# Nanobody substitutions at the interface with an Asp23/Gls24 family protein

The target is an Asp23/Gls24 family envelope stress response protein from Pseudokineococcus.

Target sequence: MTAAPAGEPRPGTAPVREAPVEEPTDADRVRAAVLAAPGVVDLHGGPLGEVGTYLPGRRVAGVRLGDGSRPTEVHVVASTAAPLAQTAAAVHAALAPLAALTGPVHVVVGDVAPPGGSVG

Starting nanobody, numbered sequentially along the chain: QVQLVESGGRLVQTGGSLRLSCAASGDIFRINAMGWFRQAPGKEREFVAAIYWDGGNAYYADSVAGRFTISRDNAKNTVALQMNSLKPEDTAIYYCAANLRGSYSGKLLYWGQGTQVTVSS

Folding the sequences together gives this model.
């Protein structure tokens, strides 16, 4: 369905659905904060891809929200350009405003990548 | 590339124990993590346990936590899954899986061919 040209509102298809446009979930907010932290190249999906939050039609890799009985786990790919302790501290700082949503946070460096990274 | 060979699957009674082993060969120095998935008939493959190669941190699915233990062999190219207090719902083909350094962001894993575990009532 194209909307770029305003000439046809939608190609001869079903009416506009009332389904909501996705709001950022708690996991999306955590992902965004982690990716903004200095020294983080990407989220890491855990040792075999099992760390993540499953959402309808998609997955937030590397974020497993805590539930009061366990901490929120965040797995990252860290840049080799900074000390790992500095990167871990930056992630904790980036998540501090979200503490009500995350509770205690464990940061795991699952892999490293060079600056300008070749991590695919 | 990495090749994985599982062994140890067999028939056991409910409440019994079983140890699975997975030997890795090939590009083993690039391994970042190894572990296990399982697939029961008619179900999707599900995560069981994983261990990071360096540091040895282990992770478990909730359904097996406290009953299963994943460990590395002294040879560093073999991973074992000790399964205790087995239940009929643990019946599945168990697959060894490995991830390599630098390639893990939801990309392809390397897989073994699987070993059958059957837990009878």
């Amino acid at each position: 369905m194209t909307a770029a040209p305003a000439g046809e509102p939608r190609p001869g298809t079903a009416p506009v659905r009332e389904a909501p446009v996705e709001e950022p979930t708690d996991a999306d907010r955590v992902r965004a904060a982690v990716l903004a932290a200095p020294g983080v190249v990407d989220l890491h999906g855990g040792p075999l891809g099992e760390v993540g939050t499953y959402l309808p039609g998609r997955r937030v890799a590397g974020v497993r929200l805590g539930d009061g009985s366990r901490p929120t786990e965040v797995h990252v790919v860290a840049s080799t350009a900074a000390p790992l302790a500095q990167t871990a501290a930056a992630v904790h700082a980036a998540l501090a405003p979200l503490a009500a949503l995350t509770g205690p946070v464990h940061v795991v460096v699952g892999d490293v990548a060079p600056p300008g990274g070749s991590v695919g | 590339q990495v090749q994985l060979v599982e062994s140890g699957g067999r028939l056991v009674q409910t409440g019994g124990s079983l140890r699975l082993s997975c030997a890795a060969s090939g590009d083993i120095f690039r391994i970042n993590a190894m572990g296990w998935f399982r697939q029961a008939p008619g179900k999707e493959r599900e995560f069981v346990a994983a261990i990071y190669w360096d540091g040895g941190n282990a992770y478990y699915a909730d359904s097996v936590a406290g009953r299963f233990t994943i460990s590395r062999d002294n040879a560093k190219n073999t991973v074992a899954l000790q399964m205790n207090s087995l239940k009929p719902e643990d019946t599945a083909i168990y697959y060894c899986a490995a991830n390599l350094r630098g390639s893990y962001s939801g990309k392809l894993l390397y897989w073994g061919q699987g070993t059958q575990v059957t837990v009878s009532s």

All structures and changes in binding described here are computed predictions, and none has been checked by measurement.

## The CDR contacts

The first mutant is Ala97Thr + Gly102Glu, both in the binder's CDR3. Ala97 grazes target Leu48, and the backbone of Gly102 hydrogen-bonds to target Asp111. Following these substitutions, the complex is predicted to be less stable, so the starting design remains the running best. The mutant cannot be placed reliably on the target. A glutamate beside target Asp111 could be repelled by its like charge, although the effects of the two substitutions cannot be separated.

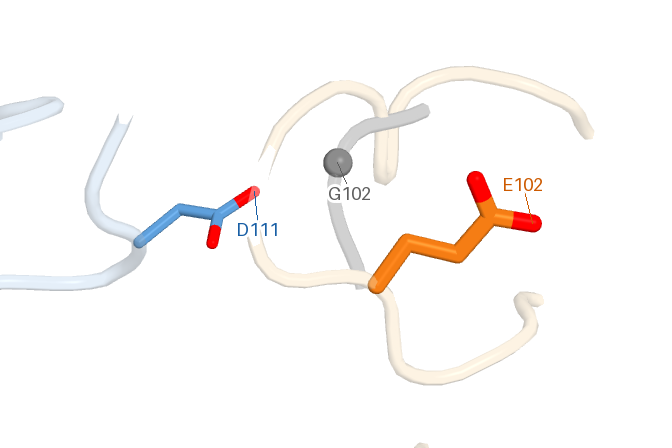
Gly102Glu is shown beside target Asp111, with the old side chain gray, the new one orange and target residues blue, as in all close-ups. Only one of the repeated predictions is pictured each time, with dashes for its possible hydrogen bonds; some don't hold up in repeat predictions, and the text doesn't count them.

Tyr59Ile replaces a CDR2 ring that rests against target Pro47, Glu73 and His75. With the running best as the baseline, it raises predicted affinity greatly and is carried forward. Ile59 keeps those partners and adds target Glu50. Nearby, binder Tyr52 gains a hydrogen bond to target His44 and contact with target Gly46, while binder Asn57 meets target Val108. The smaller, branched hydrophobic side chain probably lets CDR2 settle more closely.

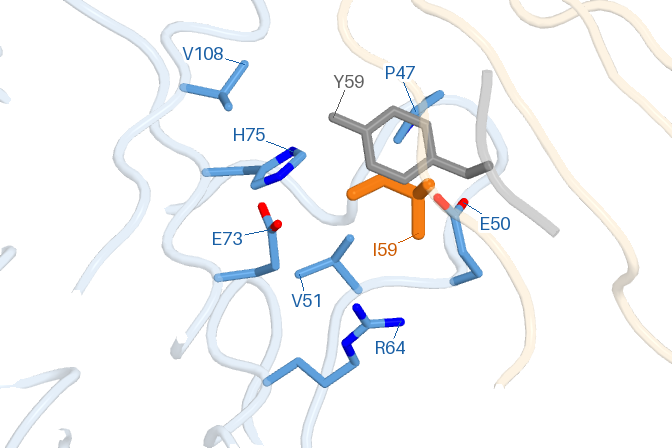
Tyr59Ile is shown among target residues including Pro47, Glu50, Glu73 and His75.

Met34Asn + Gly106Ser alters a CDR1 and a CDR3 residue that both brush target Leu48, with Gly106 also skimming target Gly49. If tested, this mutant is expected to come out far behind the running best. No dependable binding geometry emerges. Methionine at this position usually faces the nanobody core, and glycine permits unusual backbone angles, so either replacement might disturb the binder's own shape.

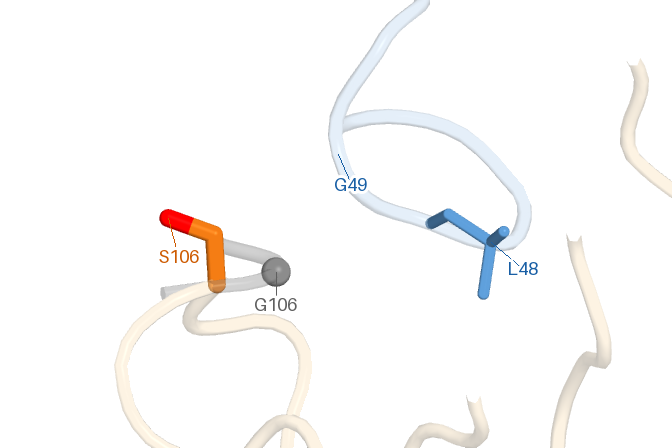
Gly106Ser is laid onto the earlier design's pose beside target Leu48 and Gly49.

Ser105Lys lengthens a CDR3 residue that has only marginal contact with target Gly49. The mutant gives a large predicted loss of affinity and is set aside. Its position on the target is uncertain, but a long, charged side chain may fit poorly at this point in the loop.

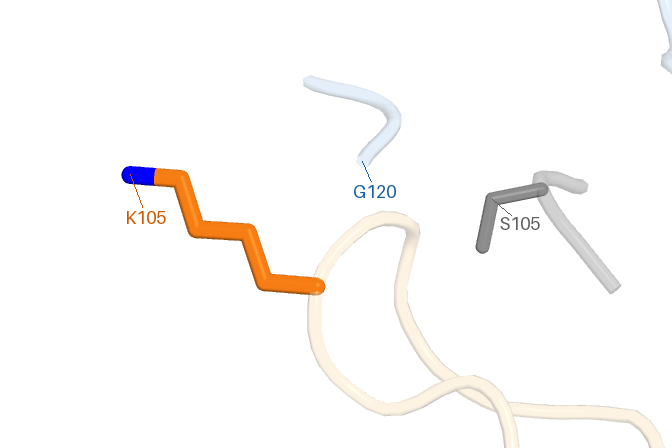
Ser105Lys is overlaid on the earlier design's pose, with target Gly120 drawn.

## CDR2 and CDR1 around target Pro47

Tyr52Trp changes a CDR2 residue that hydrogen-bonds to target His44 and His75 and also lies against target Gly46, Pro47, Val108 and Gly110. Following this substitution, the modelled complex is much less stable, and Tyr52 is retained. The mutant has no well-defined placement. Tryptophan is aromatic too, but it is larger and lacks the hydroxyl, so it probably cannot reproduce tyrosine's combination of fit and hydrogen bonding.

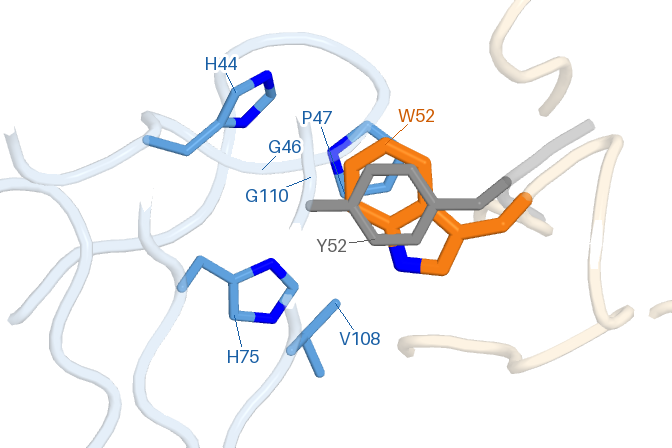
Tyr52Trp is shown with target His44, Gly46, Pro47, His75, Val108 and Gly110.

Tyr52Lys + Asn57Leu replaces the same tyrosine together with a CDR2 asparagine that hydrogen-bonds to target His106 and leans on target Val108. Relative to the running best, the pair lowers predicted affinity sharply and is dropped. The new contacts cannot be assigned with confidence. Flexible lysine offers no ring to lay against target Pro47, and leucine has no side-chain hydrogen bonding, so either change could contribute.

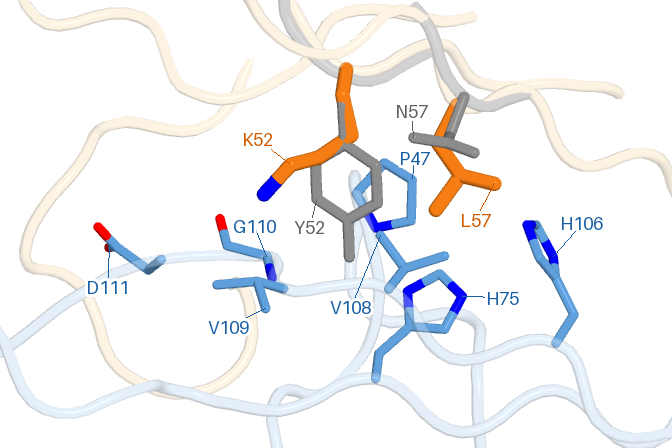
Tyr52Lys + Asn57Leu is laid onto the earlier design's pose near target Pro47, His75, His106 and Val108.

Ala33Phe enlarges a CDR1 residue that sits against target Pro47. This mutant is predicted to fall far behind the running best, so Ala33 stays. No reliable bound arrangement is found. The likely explanation is that a methyl group already fills the space beside the proline, leaving no room for a phenyl ring.

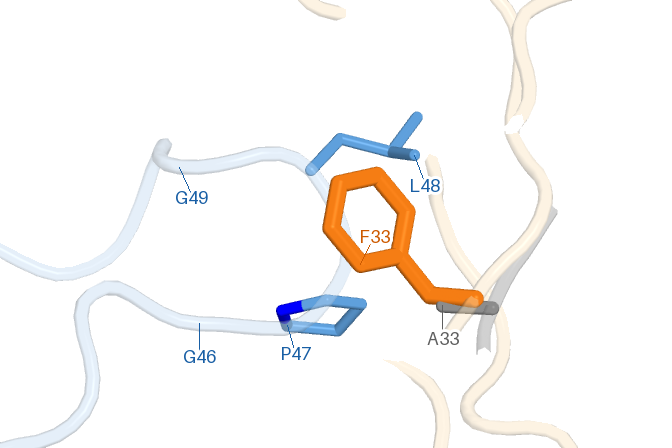
Ala33Phe is overlaid on the earlier design's pose beside target Gly46, Pro47, Leu48 and Gly49.

## The CDR3 loop

Ser105Leu puts a hydrophobic side chain in place of the binder serine that skims target Gly49. The result is a large predicted loss of affinity, and the running best is unchanged. The binding geometry is again unresolved. Since leucine and lysine fare alike, size is a more plausible cause than charge.

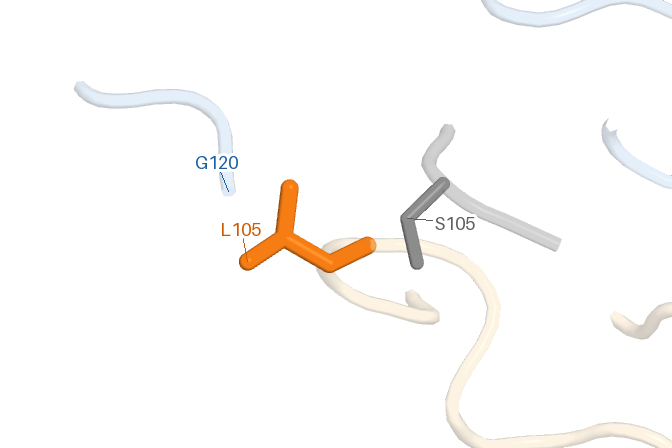
Ser105Leu is laid onto the earlier design's pose, with target Gly120 drawn.

Arg101Lys + Ser105Gly changes two binder residues in light contact with the target, at Asp111 and Gly49 respectively. Following these substitutions, the complex is predicted to be more stable, and both enter the running best. Lys101 remains peripheral, whereas the Gly105 backbone forms a hydrogen bond to target His44. Binder Tyr104 shifts its packing from target His44 to Asp42, and binder Ala97 closes on target Leu48, although binder Asn99 loses its hydrogen bond to the backbone of target Pro47. Glycine may let the loop approach more closely, but neither substitution is tested alone.

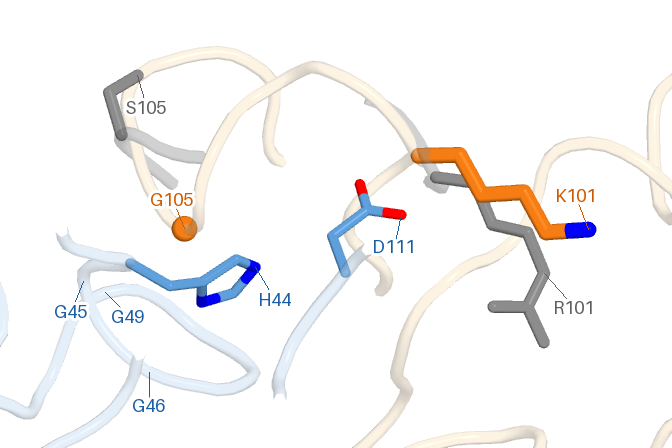
Arg101Lys + Ser105Gly is shown with target His44, Gly45, Gly46, Gly49 and Asp111.

Gly102Trp adds a large ring system where the binder's backbone hydrogen-bonds to target Asp111. Against the running best, it lowers computed affinity greatly and is not kept. The mutant finds no convincing position on the target. The indole may crowd the interface, or the loop may need the backbone freedom of glycine.

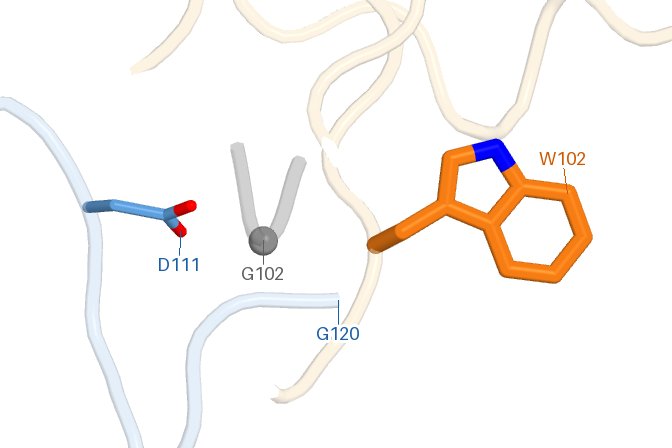
Gly102Trp is overlaid on the earlier design's pose near target Asp111 and Gly120.

Gly105Arg + Leu109Val replaces the glycine bonded to target His44 and a leucine that nestles against target Leu48. If tested, the pair is expected to trail the running best by a wide margin. Val109 still meets target Leu48, but Arg105 loses the backbone bond and only grazes target Ser118 and Val119. The binder shifts, bringing its Tyr52 to target Glu50 while its Asn32 leaves target Gly110 and its Ala50 leaves target Pro47 and Leu48. Bulk at position 105 would fit the earlier results, although the valine may share responsibility.

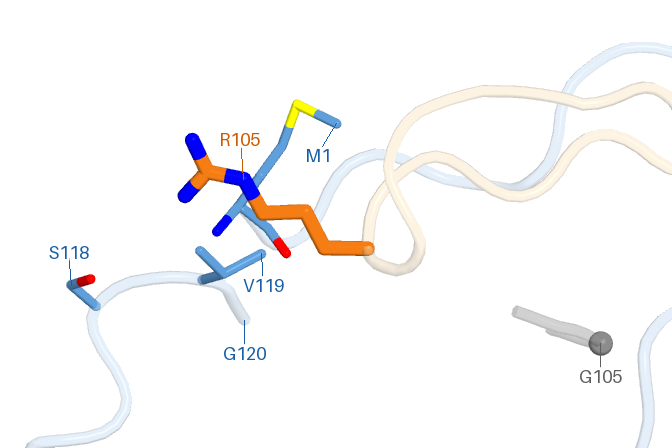
Gly105Arg is shown near target Ser118, Val119 and Gly120, with the old binder laid onto the new pose.

Tyr104Gly removes a ring that lies against target Asp42 and Val77, at a position whose backbone pairs with that of target Gly45. The mutant gives roughly equal predicted affinity, and the running best keeps Tyr104. Gly104 preserves the backbone hydrogen bond, and binder Asn99 regains its bond to target Pro47. Either the ring contributes little, or the recovered bond offsets its removal.

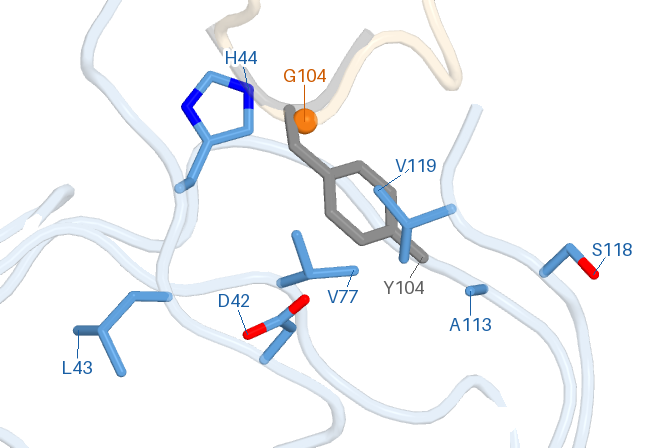
Tyr104Gly is shown with target residues including Asp42, His44 and Val77.

## Either side of the target's Pro47–Glu50 loop segment

Ile59Tyr + Leu108Lys restores the original CDR2 tyrosine and changes a CDR3 leucine that has no persistent target contact. In the running best, Ile59 touches target Pro47, Glu50 and His75. Following the two substitutions, the modelled complex is much less stable, and neither is kept. Tyr59 retains target Pro47 and hydrogen-bonds to target Glu73, and binder Asn99 recovers its bond. However, position 59 loses target Glu50 and His75, and binder Asn57 parts from target Val108. This agrees with Tyr59Ile in suggesting that close packing outweighs an added hydrogen bond here, though Lys108 may also matter.

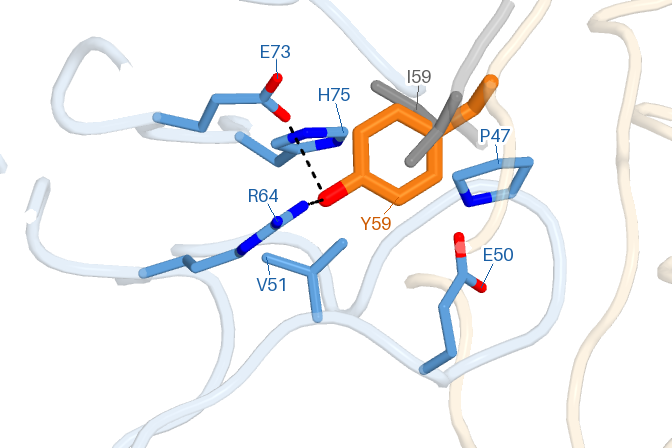
Ile59Tyr is shown among target residues including Pro47, Glu50, Glu73 and His75.

Gly35Phe + Gly105Val adds side chains to a CDR1 glycine that just reaches target Leu48 and to the CDR3 glycine bonded to target His44. With the running best as the baseline, the pair lowers predicted affinity steeply and is discarded. No trustworthy placement is obtained. Phenylalanine could take up space needed by target Leu48, and branched valine could distort the CDR3 backbone.

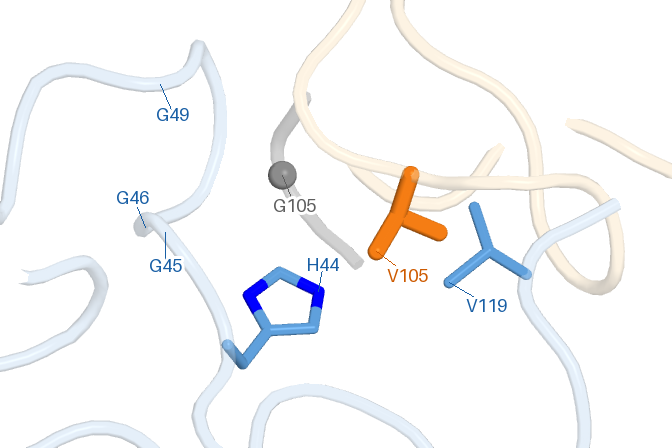
Gly105Val is laid onto the earlier design's pose near target His44, Gly45, Gly46 and Gly49.

## CDR3 beside target Asp111, Asp42 and Leu48

Gly102Arg introduces a positive charge at the binder position whose backbone bonds to target Asp111. This mutant is expected to come out behind the running best, so Gly102 stays. Arg102 keeps the backbone bond but shows no salt bridge to the aspartate. Binder Asn99 regains its bond, while binder Tyr104 loses its contact with target Asp42 and its backbone pairing with target Gly45. Together with the glutamate and tryptophan mutants, this suggests that a sizeable side chain here disturbs the loop whatever its charge.

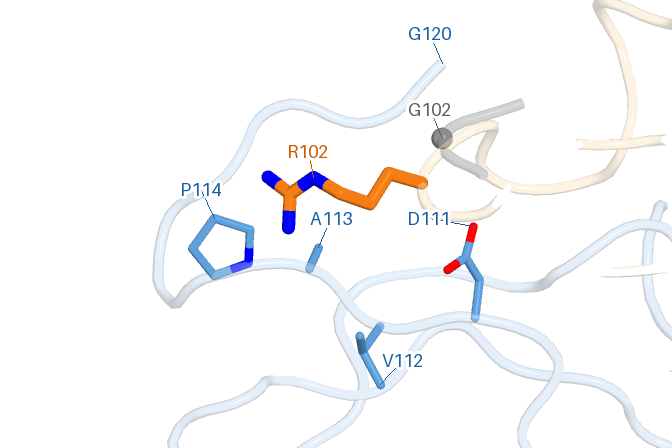
Gly102Arg is shown beside target Asp111, Val112, Ala113 and Pro114.

Tyr104Arg places a positive side chain where the binder's ring meets target Asp42 and Val77. The mutant gives a predicted gain in affinity and becomes the running best. Arg104 keeps those contacts and the backbone bond with target Gly45, and adds a salt bridge to target Asp42. Binder Asn99 again bonds to target Pro47, and binder Lys107 now contacts target Gly49 and hydrogen-bonds to target Tyr54. Because Tyr104Gly also restores the Asn99 bond without an overall gain, the charge pair is the likelier cause, perhaps helped by Lys107.

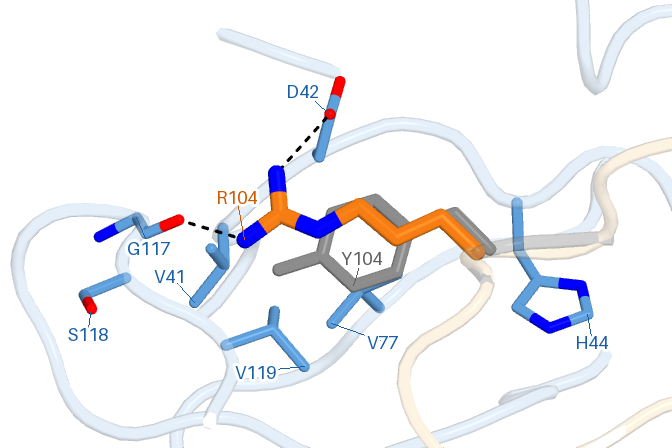
Tyr104Arg is shown with target residues including Val41, Asp42, His44 and Val77.

Ala98Ser adds a hydroxyl at the base of CDR3, where the alanine makes glancing contact with target Leu48. Following this substitution, the complex is predicted to be much less stable, and Ala98 is retained. Ser98 touches the leucine just as lightly, but the binder moves. Its Ala33 gains contact with target Leu48 as its Ala97 loses it, its Asn32 no longer bonds to target Gly110, and its Arg104 loses packing against target Asp42. The contacts at position 98 do not explain this shift.

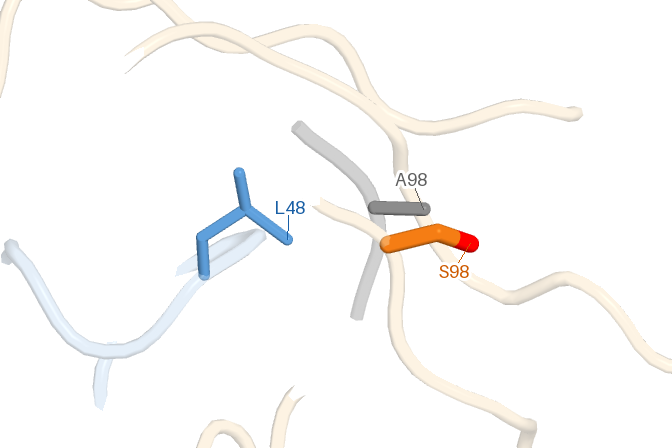
Ala98Ser is shown beside target Leu48.

## The interface as a whole

The best design overall carries Tyr59Ile + Arg101Lys + Tyr104Arg + Ser105Gly. It is predicted to bind far better than the starting nanobody, and its interface is modelled with moderate confidence.

Final sequence: QVQLVESGGRLVQTGGSLRLSCAASGDIFRINAMGWFRQAPGKEREFVAAIYWDGGNAIYADSVAGRFTISRDNAKNTVALQMNSLKPEDTAIYYCAANLKGSRGGKLLYWGQGTQVTVSS

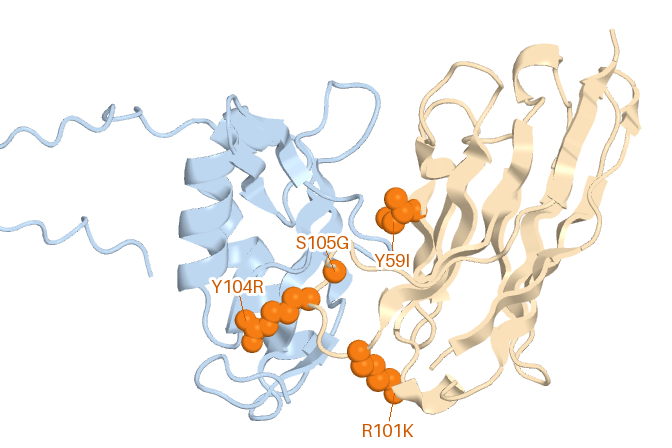
The whole final complex is shown with the target pale blue, the binder pale orange and the side chains that differ from the start as orange spheres.

The predictions favor a binder that fits closely around target Pro47 and Leu48. Binder Ala33, Ala50 and Ala97 supply small nonpolar surfaces there, while binder Phe37, Phe47 and Leu109 surround the leucine. In CDR2, they favor tyrosine at position 52, hydrogen-bonded to target His44 and His75, and a compact hydrophobic residue, isoleucine, at position 59.

In CDR3, the predictions favor glycine at positions 102 and 105, where the binder's backbone bonds to target Asp111 and His44. Position 104 pairs with target Gly45 through its backbone with every side chain tried, and does best as an arginine facing target Asp42.

The changes to avoid, on these predictions, are bulky side chains at binder positions 33, 102 and 105, replacement of Tyr52, and serine in place of Ala98. Binder Met34, Gly35, Asn57, Ala97, Gly106, Leu108 and Leu109 are changed only in unfavorable pairs, so their individual tolerance remains unknown.